The target is a bacterial NIL domain-containing protein.

Target sequence: MSATIRKLTMSFPQKLIREPILHNISMKFGVVFNISRANVNDEMGYLELSLEGTDEALDQAIKYLSERGVTITES

Starting minibinder: SKKERVFKRMMRILKKQLKKAKKEGKKAVKEANEEMEEVMEEEVEDKSEEAKKAKKTLKKQAKNAMEEKKDPEDAIFILFVLFQQFLMHFL

Folding the sequences together gives this model.
Amino acid sequence: MSATIRKLTMSFPQKLIREPILHNISMKFGVVFNISRANVNDEMGYLELSLEGTDEALDQAIKYLSERGVTITES
Amino acid sequence: SKKERVFKRMMRILKKQLKKAKKEGKKAVKEANEEMEEVMEEEVEDKSEEAKKAKKTLKKQAKNAMEEKKDPEDAIFILFVLFQQFLMHFL
């Protein structure tokens, strides 16, 4: 029962910035996010972030994000 | 709607402070945080324990973003995302 840190790059349609997707994964799965870089324009959002949690919680969070239309690359 | 009006206000703050960041650096970052906090305090009426805890977490994350980095534009974008995530949940 140990915490893992995964570093992710995320891109998504700008409309998702109107949705609380990061707050949702924190609330639903108990993961902690830390944003290291962000960029937003009229078409797209881009984030570099770390997620901390159990492997199961991180798998669930990544699945949730992918289902919402987030493109994820793990570093 | 209230969410759309607030989003447009947040976008105006973002665009304004990104332009100022080129000349004013950390001053623009501080102003962005102050303006985004003002939006939060004016528009969010939720007084629940959940909202109070989330505000505390947000303020800690915002402080870290302002202190840790680096590029003022990166800091301003991070602030925008943090406050926007909070606003979209609690409006």

All structures and binding outcomes here are computed predictions, not measurements.

Tell me, does swapping the binder's Q to H at position 85 compromise binding? Yes, predicted binding falls sharply. Q85, on helix 4, hydrogen bonds to the target backbone at E19, I21 and L22 and rests against P20 and L22. With histidine, the binder has no reliable modelled placement. A rigid ring probably cannot reproduce the geometry of glutamine's flexible amide, so the starting design remains the reference.

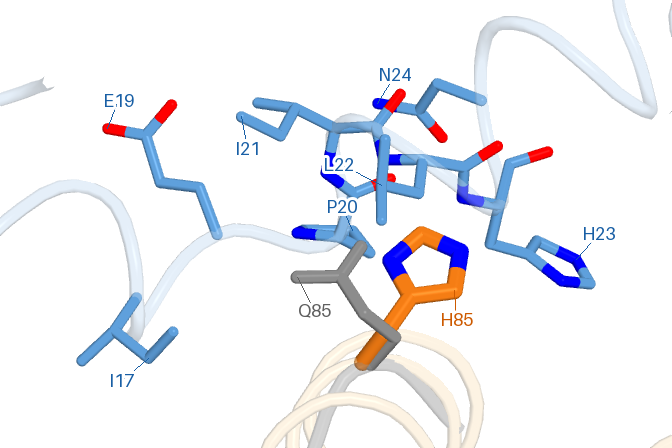
Q to H at position 85, overlaid on the earlier pose near target E19, P20, I21 and L22, with the old side chain gray, the new one orange and the target's residues blue. Throughout, dashed lines are the polar contacts of just the one model drawn; the text goes by what most predictions agree on, which may be fewer bonds.

In what direction, if any, would Q to I at position 85 move binding? Steeply downward, in the prediction, and again the pose is uncertain. Isoleucine's side chain cannot hydrogen bond at all, which suggests that hydrophobic contact cannot replace glutamine's hold on the target backbone. Q85 stays.

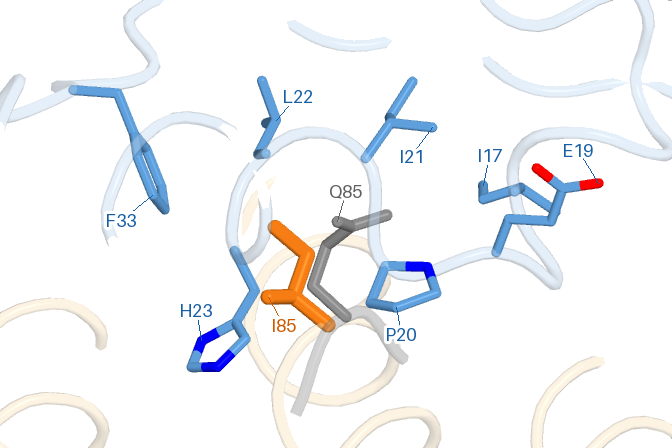
Q to I at position 85, beside target E19, P20, I21 and L22.

Consider D to N at position 74, also on helix 4. Does it raise, lower or preserve binding? It raises predicted binding, and this variant becomes the reference. Aspartate forms a salt bridge with target R37. Asparagine still lies against R37 but hydrogen bonds to the backbone of S36 and A38. Its amide can donate as well as accept, which probably suits this exposed strand, even though binder Q61 loses its bond to the backbone of target F33.

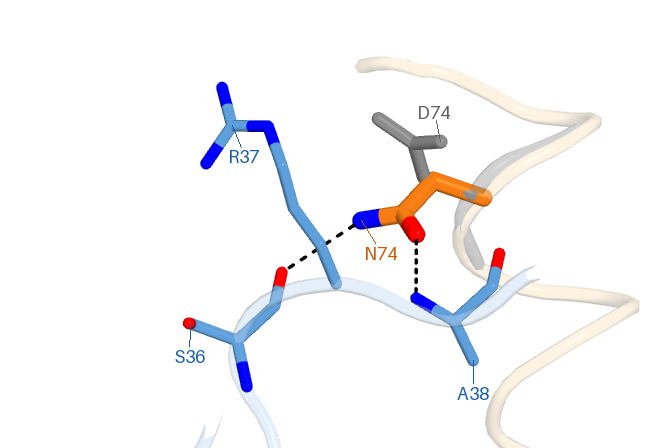
D to N at position 74, with target S36, R37 and A38.

Can we swap F to Y at position 7 without losing binding? Yes, it is expected to hold steady. Either ring, on helix 1, leans on target R18, and tyrosine adds a hydrogen bond to Q14. That bond may only replace one with water. The reference keeps F7.

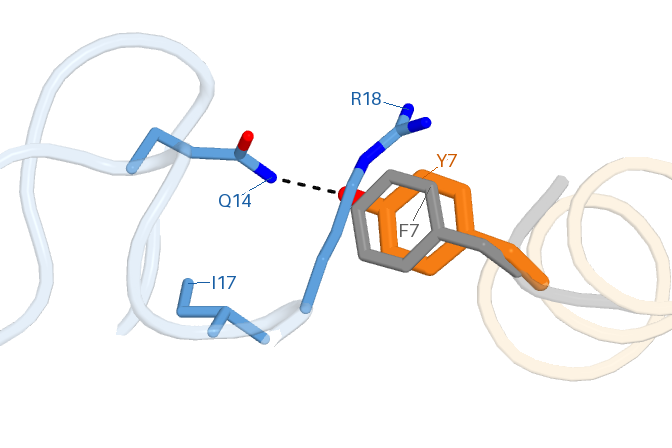
F to Y at position 7, near target Q14 and R18.

Does N to H at position 74 make the binder stick better? No, predicted binding is much worse. Histidine touches and hydrogen bonds to target R37 but gives up the backbone of S36 and A38, the likely source of the loss. Elsewhere, binder E50 meets target M27, while binder Q85 loses a bond to the backbone of H23. N74 stays.

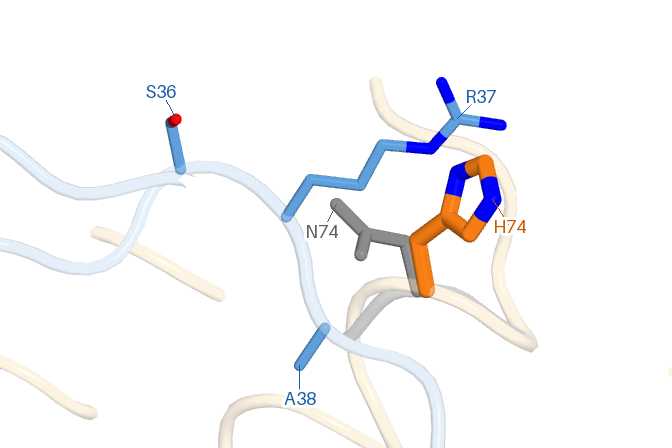
N to H at position 74, with target S36, R37 and A38.

How does binding shift, if at all, with F to W at position 7? It hardly shifts in the prediction. Tryptophan keeps the contact with target R18 and reaches I17, but binder F80 loses its own contact with I17. One contact may simply replace another, and the reference is unchanged.

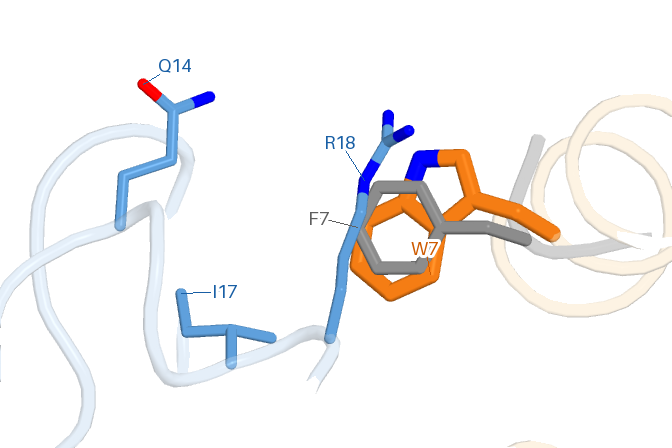
F to W at position 7, near target I17 and R18.

Does L to V at position 82 compromise binding? No, predicted binding is intact. This helix 4 leucine only grazes target F33 and I35. Valine still brushes I35, and binder Q61 comes to rest on F33. There seems little to lose by shortening the side chain, but with no gain, L82 stays.

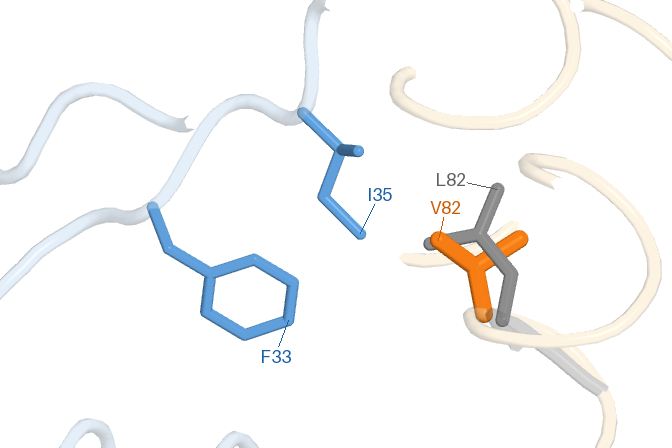
L to V at position 82, beside target F33 and I35.

Which way would I to S at position 78 move binding? Far downward, as modelled. From helix 4, isoleucine presses against target I35, whereas small, polar serine just skims I35 and A38. New contacts of binder K69 with target S36 and binder L82 with target F33 do not make up for it. The hydrophobic packing appears important, and I78 stays.

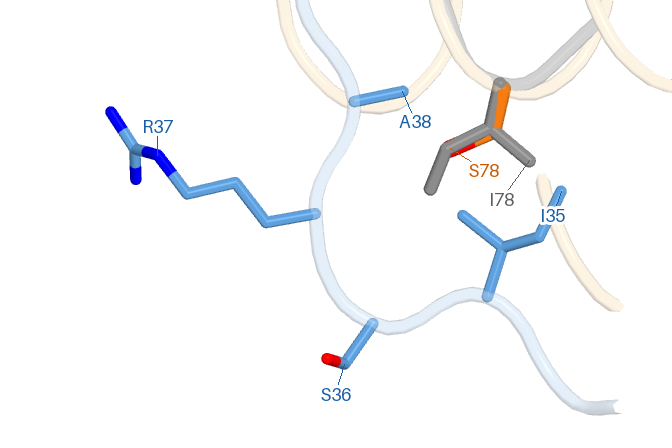
I to S at position 78, with target I35 and A38.

Consider I to W at position 78. Is binding raised, lowered or preserved? Predicted binding is greatly lowered, and no dependable pose emerges. Tryptophan is hydrophobic but may be too bulky for the space isoleucine fills against target I35. Taken with serine, this suggests that the site needs a close fit. The reference stands.

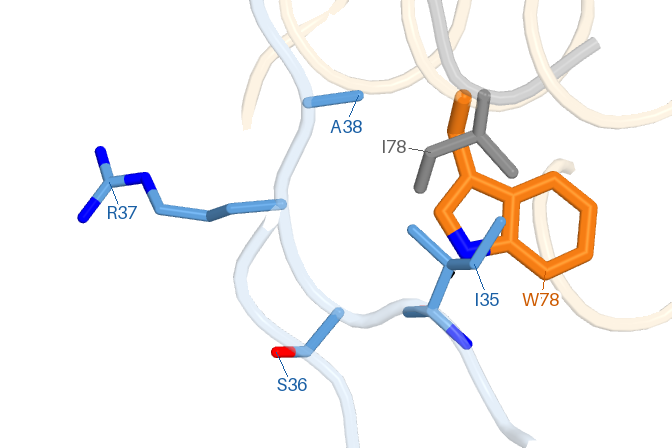
I to W at position 78, near target I35, S36, R37 and A38.

Can we make V to Y at position 81 without sacrificing binding? Yes, it is predicted to stay about level. Valine, on helix 4, sits against target I35 and L47. Tyrosine leaves I35, keeps L47, reaches F12, I17 and A38, and hydrogen bonds to the backbone of N39 and Y46. The contacts do not explain why this wider reach brings no gain. V81 stays.

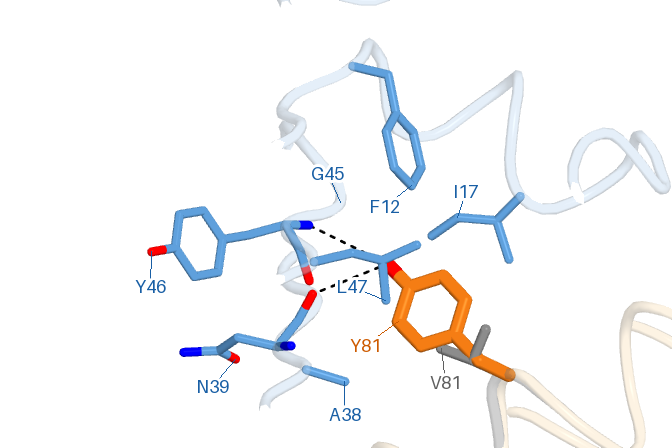
V to Y at position 81, among target F12, I17, A38, N39, Y46 and L47.

Does F to Y at position 90 tighten the binder's grip? No, computed binding stays roughly where it was. At the end of helix 4, either ring lies against target H23, and the added hydroxyl finds no hydrogen bond partner on the target. The reference keeps F90.

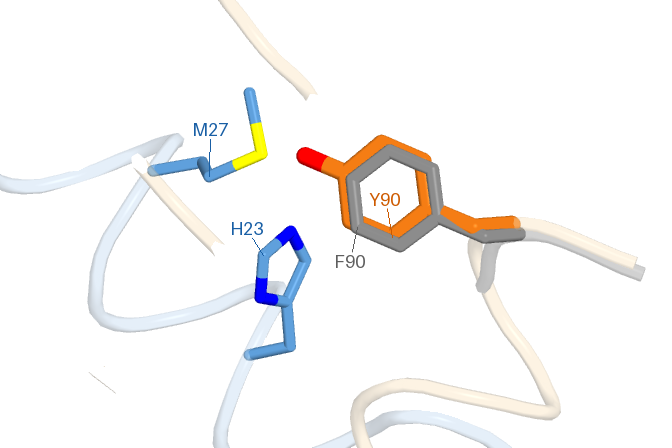
F to Y at position 90, beside target H23.

What shift, if any, follows Q to A at position 84? Predicted binding shifts upward, giving a new reference. Glutamine, on helix 4, rests on target I17, which alanine only just reaches. However, binder Q85 now bonds to the backbone of I17 in place of H23, and binder Q61 regains its bond to the backbone of F33. Removing a long polar side chain beside hydrophobic I17 may let the helix settle better.

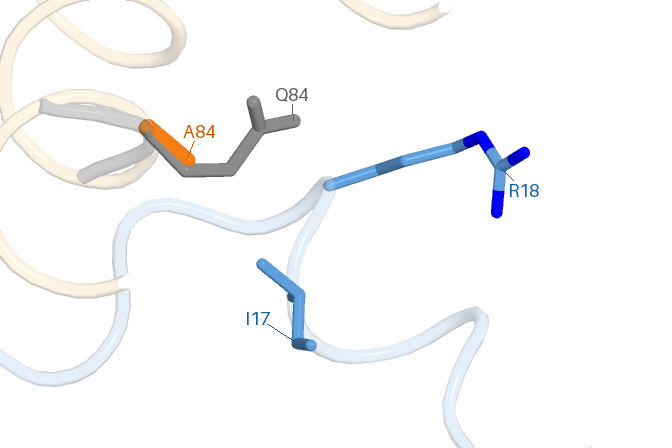
Q to A at position 84, near target I17 and R18.

Tell me, does N to V at position 74 weaken binding? Yes, severely, in the prediction. Valine still touches target R37, but its side chain cannot bond to the backbone of S36 or A38, and it is also poorly suited to helices. Binder K69 picks up contact with S36, including a backbone hydrogen bond, without rescuing the variant. N74 stays.

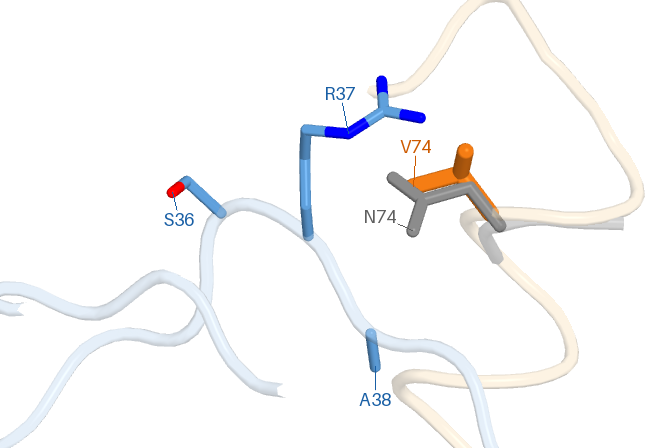
N to V at position 74, with target S36, R37 and A38.

In what direction would N to E at position 74 take binding? Downward, as computed. Glutamate forms a salt bridge with target R37 and keeps a bond to the backbone of A38, but loses the one to S36, and binder I78 also slips off S36. A longer side chain that can only accept hydrogen bonds seems a poorer match for this strand. The reference stands.

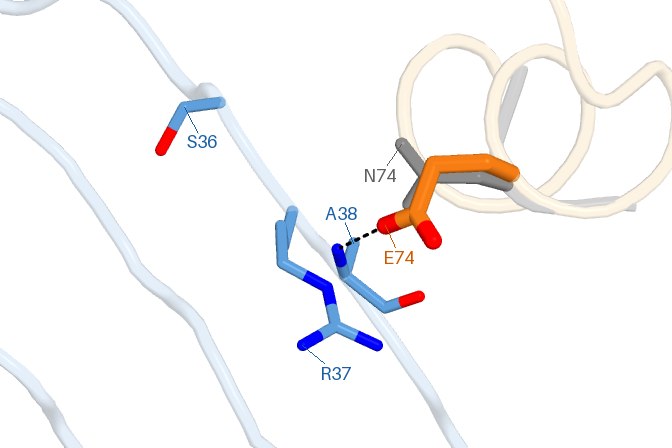
N to E at position 74, with target S36, R37 and A38.

Consider N to D at position 74, restoring the starting residue. Does binding rise, fall or hold? It is predicted to fall. The salt bridge with target R37 returns, and the backbone bonds to S36 and A38 disappear. With A84 now present, the amide still beats a similarly sized acid, supporting the idea that those backbone bonds matter more than the charge pair. N74 stays.

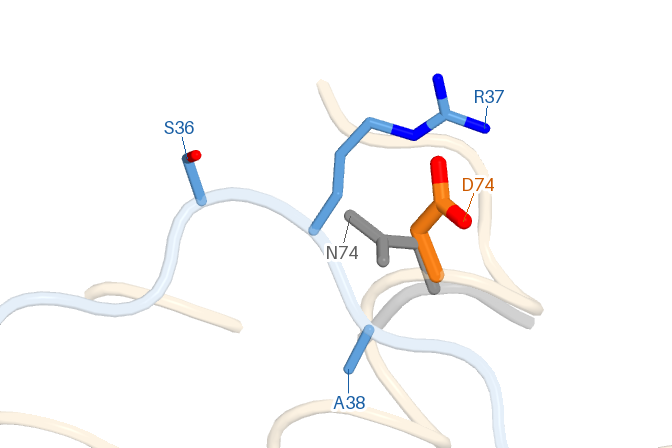
N to D at position 74, with target S36, R37 and A38.

Can we swap M to A at position 88 without losing binding? Yes, it is expected to improve, and this variant becomes the reference. Methionine, late in helix 4, touches target R18 and P20. Alanine keeps those contacts and adds E19. Its small, helix-favoring side chain may let the binder lie closer to this part of the target.

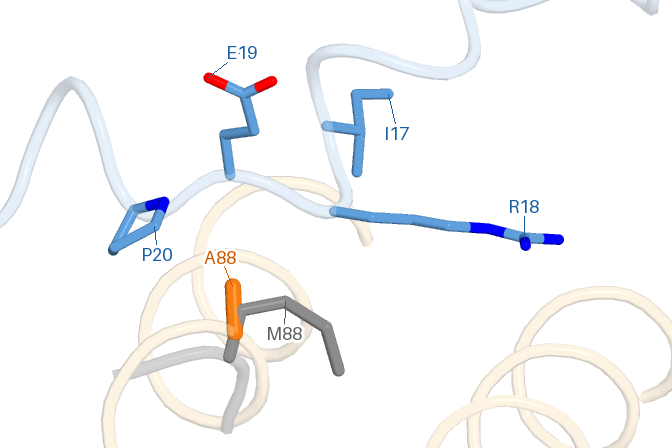
M to A at position 88, beside target R18, E19 and P20.

Does F to I at position 80 help the binder stick? No, predicted binding worsens. Phenylalanine reaches from helix 4 to target I17 and V40, while isoleucine makes no consistent contact with the target. It is probably too short to span that gap, so F80 stays.

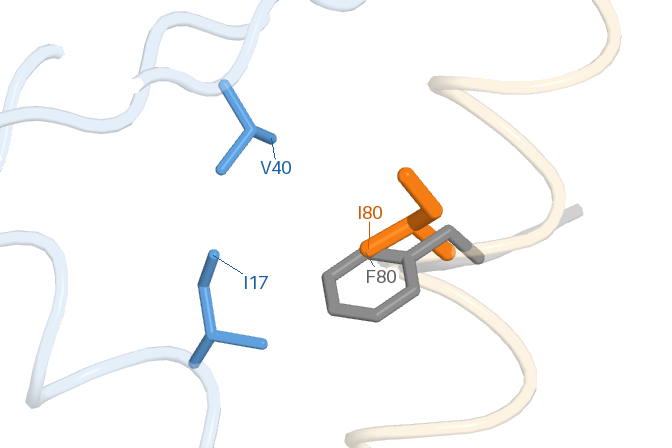
F to I at position 80, near target I17 and V40.

The best design carries D to N at position 74, Q to A at position 84 and M to A at position 88. It has a confident modelled interface and is predicted to bind far better than the start.

Final sequence: SKKERVFKRMMRILKKQLKKAKKEGKKAVKEANEEMEEVMEEEVEDKSEEAKKAKKTLKKQAKNAMEEKKDPENAIFILFVLFAQFLAHFL

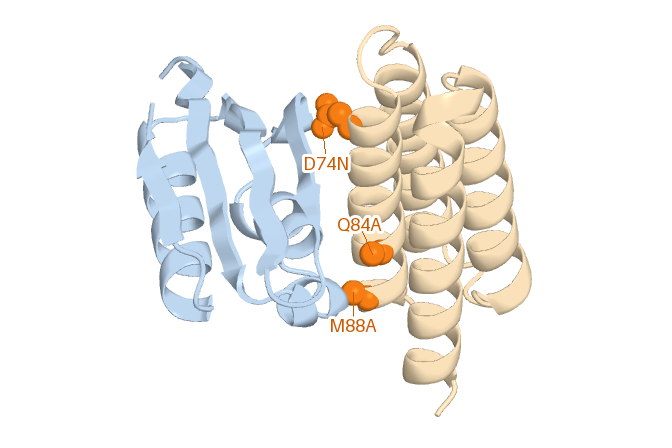
The final complex, with the target pale blue, the binder pale orange and the side chains that differ from the start as orange spheres.

What, then, does this target want? The predictions favor a binder whose helix 4 is anchored by amides bonding to the target backbone: N74 at S36 and A38, and Q85 at I17, E19, I21 and L22. Between them, they favor fitted hydrophobic side chains, with I78 on target I35 and F80 reaching I17 and V40. Binder F77 also covers target A38 to V40, though it is never varied. Alanine is preferred to the longer starting residues at binder positions 84 and 88, while positions 7, 81, 82 and 90 tolerate the swaps tried without gaining from them.

The predictions argue against replacing either amide, even for a salt bridge from position 74 to target R37, which binder D71 pairs with in the final model anyway. They also disfavor a small polar or very bulky residue at position 78, and a shorter side chain in place of the ring at position 80.